The target is a Coat F domain-containing protein from Bacillales: MDPRLAQLLQMTSLYGTLAKFYEHSDPEKHIYFYKMHVQYEMQLVQMYWALHGHEHGQPESHSWDSHYHG

The starting binder is an antibody Fv with a heavy chain (HC) and a light chain (LC): VH: QVQLQESGPGLVAPSQSLSITCTVSGFSLTDFSINWVRQPPGKGLEWLGMILVDDYTFYNSALKSRLSISKDNSKSQVFLKMNSLHTDDTARYYCARQFATGLDYWGQGTTLTVSS VL: DIVLTQSPASLSASVGETVTITCRASGNILKYLAWYQQKQGKSPQLLVYYADILEDGVPSRFSGSGSGTQYSLKINSLQPEDFGSYYCQHLFIPPSTFGGGTKLEIK

Numbering is sequential along each chain, and residues without an HC or LC label belong to the target. The site is mainly a helical stretch from Y34 to L51. HC CDR3 and LC CDR2 cover the end around K35 and V38, LC Y32 meets E41 and M42 in the middle, and HC CDR2 and LC CDR3 surround W49 and A50. HC D54 also forms a salt bridge with R4.

All structures and binding effects here are model predictions, so experiments could show something different. Each round is compared with the parent sequence, the best design up to that point.

Round 1 tries HC F32Y/Y56T/T57W, which underperforms in silico. HC Y56 had rested against A50, L51 and H54, whereas the threonine meets H56 and hydrogen-bonds to Q58. HC W57 reaches H56 and G57, and HC Y32 stays peripheral. The binder shifts, and HC D31 loses its backbone hydrogen bond to Q43. The new loop contacts may be a poor trade for those on the helix.

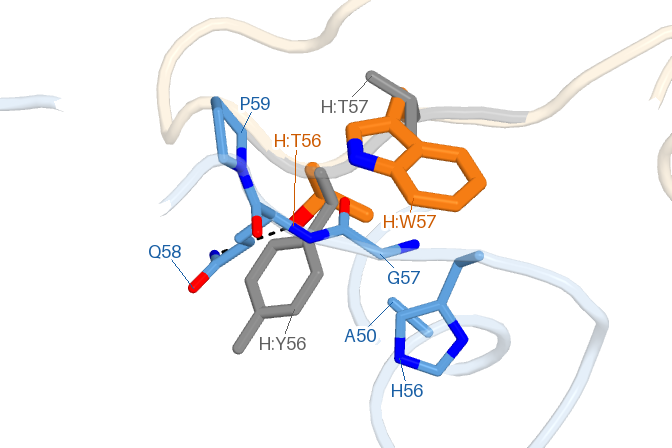
HC Y56T/T57W near A50, H56, G57 and Q58, with old side chains in gray, new ones in orange and target residues in blue. In every panel, a dashed line is a polar contact in that particular model; the text goes by what most predictions agree on, which may be fewer bonds.

In round 2, LC F92V is predicted to be very harmful. The phenylalanine only grazed W49, yet with valine the model cannot place the binder reliably. So light a contact does not explain the loss.

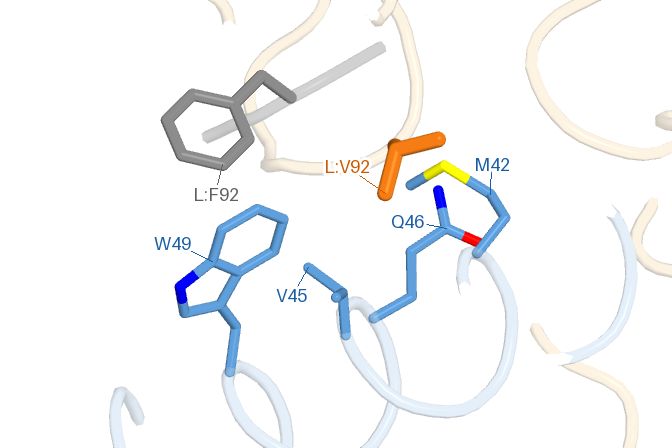
LC F92V overlaid on the parent pose, near M42, V45, Q46 and W49.

HC T57M/Y59W/F99H, in round 3, makes the antibody much less likely to bind, by the model. HC Y59 lay against W64, which HC T57 brushed, and HC F99 covered K35 and Q39. Histidine offers less nonpolar surface than phenylalanine, but no dependable complex emerges to show which mutation matters.

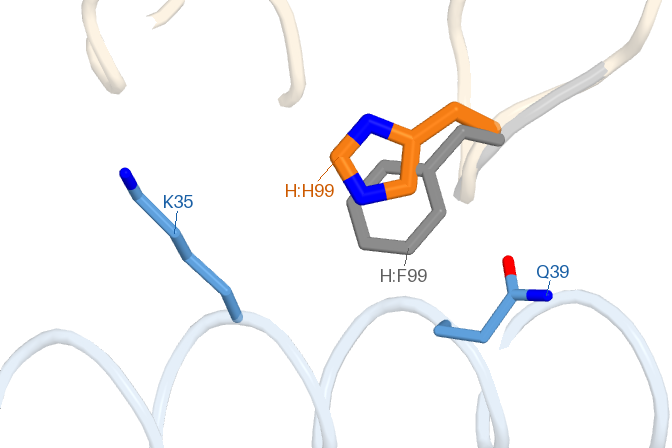
HC F99H overlaid on the parent pose, beside K35 and Q39.

Round 4 combines HC F58H with LC L91S/I93N and outperforms the parent in silico. HC H58 keeps the ring contact with W49 and A50 and adds a hydrogen bond to the Q46 backbone, which phenylalanine's side chain cannot make. LC S91 sits closer against M42 than the leucine did, and LC N93 stays on W49. LC F92 gains contacts with V45 and W49, although HC Q98 loses its hydrogen bond to Q46. The credit cannot be divided, and all three mutations enter the parent sequence.

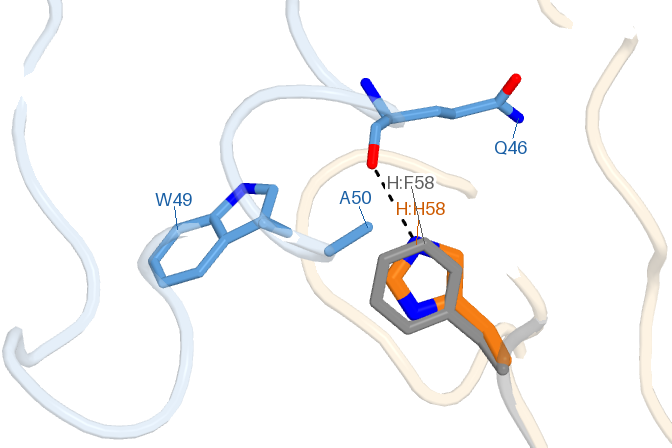
HC F58H with Q46, W49 and A50, the old binder overlaid on the new pose.

Round 5 brings LC S91Y/N93E/P94E, and the variant underperforms badly in silico. LC Y91 still meets M42 and LC E94 still meets W49, but LC E93 hardly reaches W49. HC Y56 loses L51, and LC F92 loses V45. Two carboxylates beside a tryptophan may be costly, as may the extra bulk at LC 91.

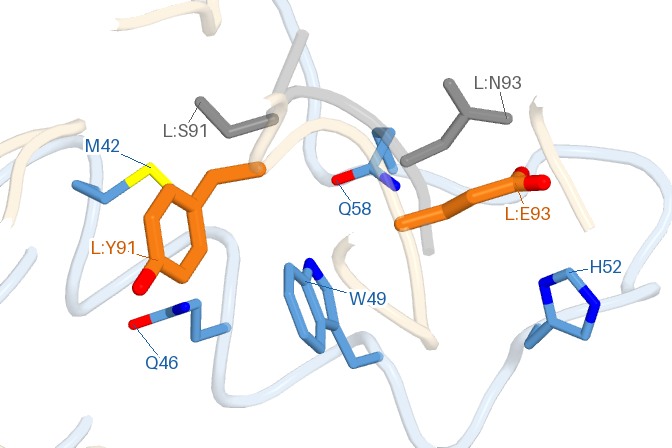
LC S91Y/N93E among M42, Q46, W49 and Q58.

In round 6, HC L52K with LC N28L/I29N is predicted to be strongly harmful, and the binding mode becomes uncertain. HC L52 nestled against Q46 and M47, where a lysine charge could be hard to accommodate. Neither LC residue had a steady target contact, though changing them could disturb their loop.

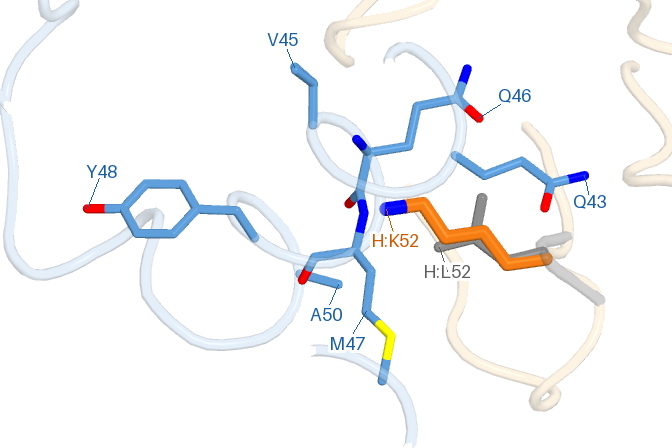
HC L52K overlaid on the parent pose, near Q43, Q46 and M47.

HC S33T, in round 7, is predicted to be harmless but no improvement. The threonine hydrogen-bonds to Q46, which the serine only skimmed. The pose shifts, and HC Q98 also bonds to Q46. Extra hydrogen bonds need not pay, perhaps because they replace bonds to water. The parent sequence stays.

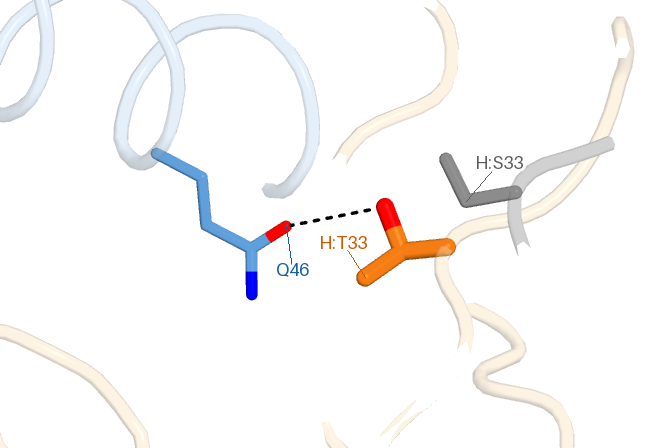
HC S33T next to Q46.

Round 8 tests LC Y32R/F92Y/N93Y, which performs about as well as the parent in silico and is not kept. LC Y32 hydrogen-bonded to E41 and lay against M42 and V45. Arginine forms salt bridges with E41 and D65 and keeps M42, but loses V45. LC Y92 retains only W49, while LC Y93 spreads over W49, H54 and Q58. Gains and losses may cancel.

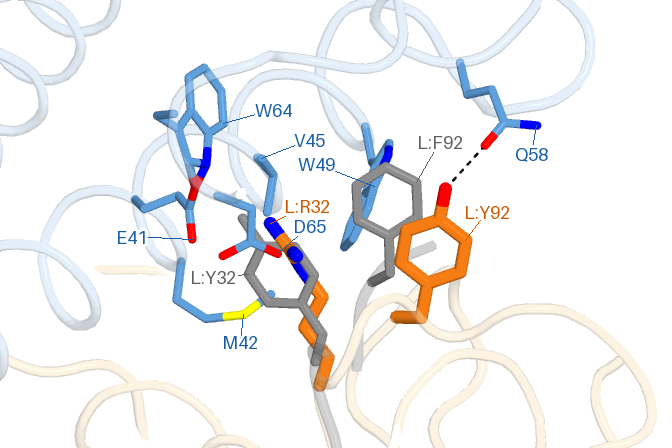
LC Y32R/F92Y with E41, M42, V45, W49 and D65.

With HC Y56D/F99W and LC D56N in round 9, binding is far less likely, by the model, and no trustworthy pose remains. The mutations put a charge where HC Y56 covered nonpolar A50 and L51, enlarge the ring against Q39, and remove the charge that paired LC D56 with K35. Any of these could contribute.

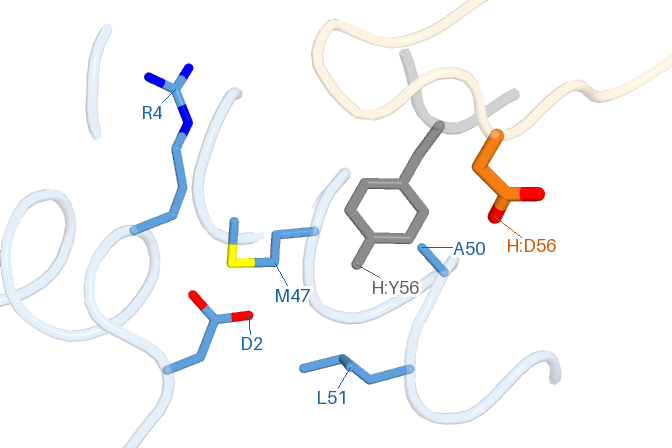
HC Y56D near R4, M47, A50 and L51.

Round 10 changes one residue, HC A100W, and is predicted to be severely harmful. The alanine fitted against V38 while its backbone hydrogen-bonded to Q39. With tryptophan, the model finds no convincing arrangement. A backbone this close to the helix probably leaves little room for a large side chain.

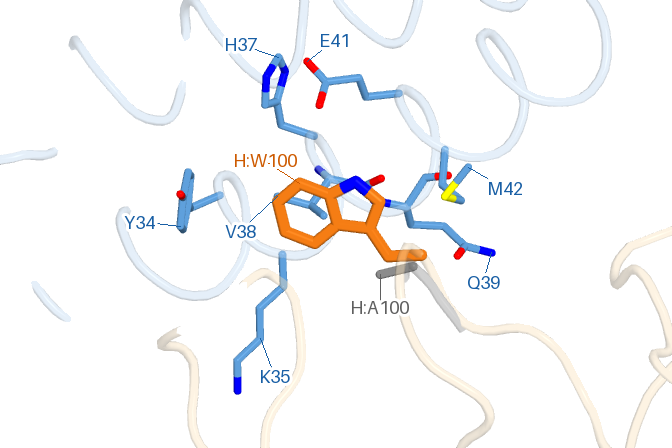
HC A100W overlaid on the parent pose, near K35, V38, Q39 and M42.

In round 11, HC Q98N/A100H with LC K31I falls far below the parent in silico, again without a reliable pose. HC Q98 made only glancing contact with Q39, M42 and Q46, as did LC K31 with Y34. A ring at HC 100 fits the crowding explanation from round 10, although it is not isolated here.

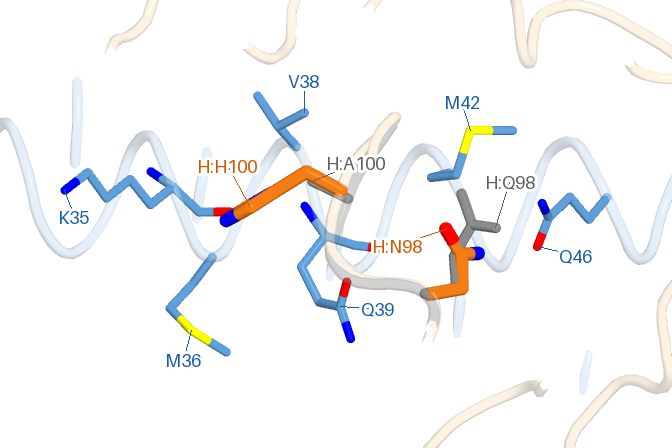
HC Q98N/A100H overlaid on the parent pose, near V38, Q39, M42 and Q46.

Round 12 pairs HC Y56M/H58I with LC Y32D, a set predicted to be very harmful. It removes the rings that covered A50, L51, W49 and V45, along with the HC H58 hydrogen bond to Q46. It also puts an acid where LC Y32 bonded to acidic E41. Repulsion is plausible, but the modelled complex is too uncertain to confirm it.

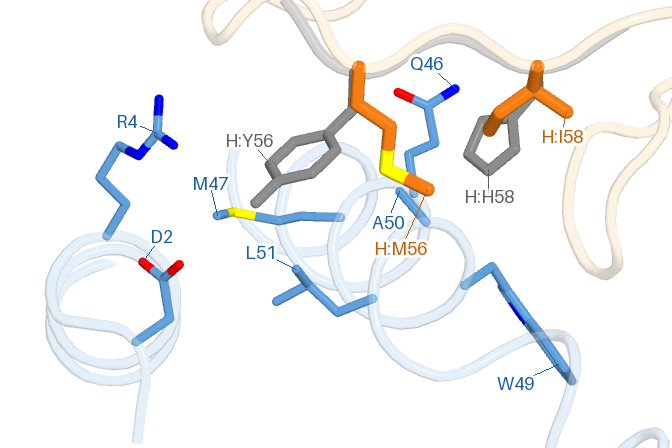
HC Y56M/H58I overlaid on the parent pose, near Q46, W49, A50 and L51.

HC F99L with LC L30F/Y32K, in round 13, is much less likely to bind, by the model, which settles on no clear placement. HC F99 had leaned on Q39, and LC L30 had no consistent partner. Lysine might pair with E41 as arginine did in round 8, so a positive charge at LC 32 apparently does not ensure a good fit. The other mutations may be responsible.

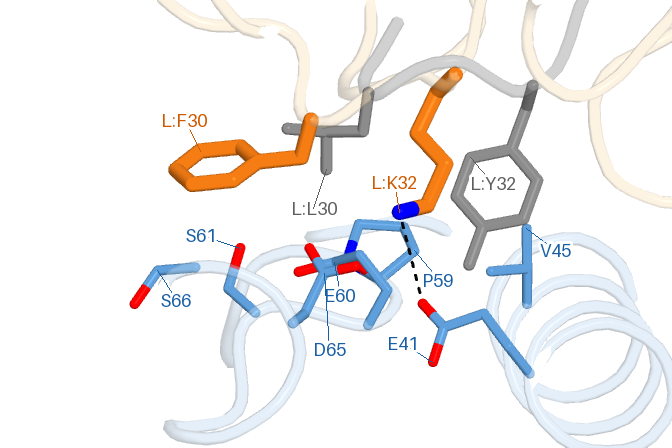
LC L30F/Y32K near E41, V45, E60 and D65.

For round 14, HC D54G/T101D with LC I53G is predicted to be roughly harmless. The glycines give up the contacts of HC D54 with R4 and M47 and of LC I53 with Y34, while HC D101 stays against M42. The pose shifts and the LC D56 salt bridge to K35 disappears, but HC F99 gains K35 and M36, perhaps compensating. The parent sequence is unchanged.

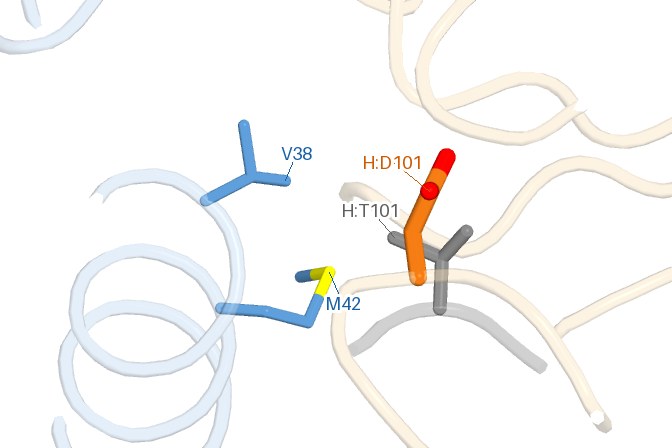
HC T101D beside V38 and M42.

Round 15 makes the single mutation HC D54Q, which is predicted to be helpful and is carried forward. In the parent, the aspartate touched R4 and M47 but no longer formed its original salt bridge. Glutamine keeps both contacts and adds a hydrogen bond to R4 involving the backbone, while HC F99 regains K35. A longer, neutral side chain may suit the surface beside M47 better than an unpaired charge.

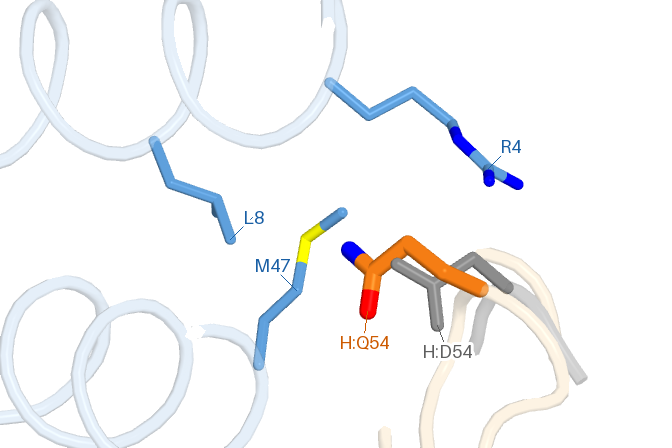
HC D54Q with R4, L8 and M47.

Round 16 introduces HC V53P with LC L33F/F92S, and the variant outperforms its parent in silico. Proline rests against Q43, which valine scarcely reached. HC L52 also gains Q43, HC Y56 hydrogen-bonds to D2, and HC Q98 bonds to Q46 again. LC 33 has no steady target contact before or after, and LC S92 gives up V45. Tighter HC contacts may outweigh that loss. The mutations are kept together, and they show that LC 92 need not be aromatic in this background, despite round 2.

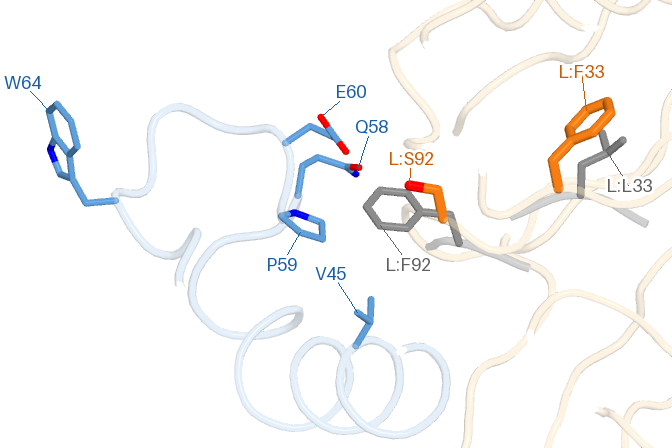
LC L33F/F92S near V45, Q58, P59 and W64.

This variant is the best design overall, with a confidently modelled interface, and it far outperforms the starting antibody in silico. It carries HC V53P/D54Q/F58H and LC L33F/L91S/F92S/I93N: VH: QVQLQESGPGLVAPSQSLSITCTVSGFSLTDFSINWVRQPPGKGLEWLGMILPQDYTHYNSALKSRLSISKDNSKSQVFLKMNSLHTDDTARYYCARQFATGLDYWGQGTTLTVSS VL: DIVLTQSPASLSASVGETVTITCRASGNILKYFAWYQQKQGKSPQLLVYYADILEDGVPSRFSGSGSGTQYSLKINSLQPEDFGSYYCQHSSNPPSTFGGGTKLEIK

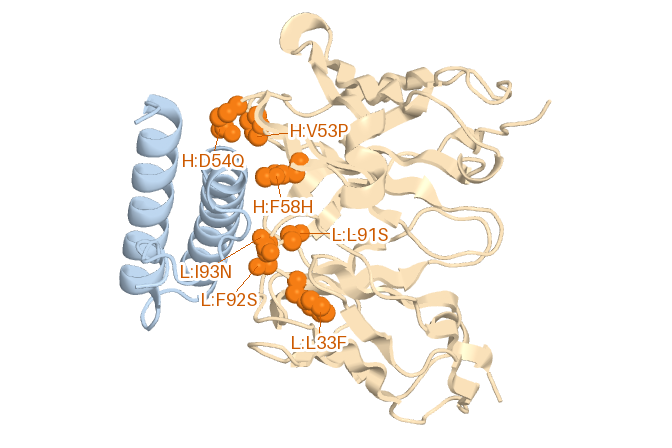
The final complex, with the target in pale blue, the binder in pale orange and side chains that differ from the start as orange spheres.

The predictions favor a binder that follows the helix closely, mixing nonpolar cover with well-placed hydrogen bonds. Near V38 and Q39, they favor a small residue at HC 100 and phenylalanine at HC 99, with LC Y50 covering Y34 and V38. In the middle, LC Y32 serves both polar E41 and nonpolar M42 and V45, although arginine is tolerated in one combination. From Q43 to L51, the favored set is leucine and proline at HC 52 and 53, tyrosine at HC 56, and histidine at HC 58, a ring that can also hydrogen-bond. Neutral glutamine at HC 54 suits R4 and M47, while LC S91, N93 and P94 fit against M42 and W49.

The clearest things to avoid are bulk at HC 100 and, at least in the starting background, valine at LC 92. New charges at HC 52, HC 56 or LC 93 and 94 are also suspect, as is replacing HC Y56 or F99, but that evidence comes only from combined mutations. An added hydrogen bond or salt bridge does not by itself ensure better predicted binding.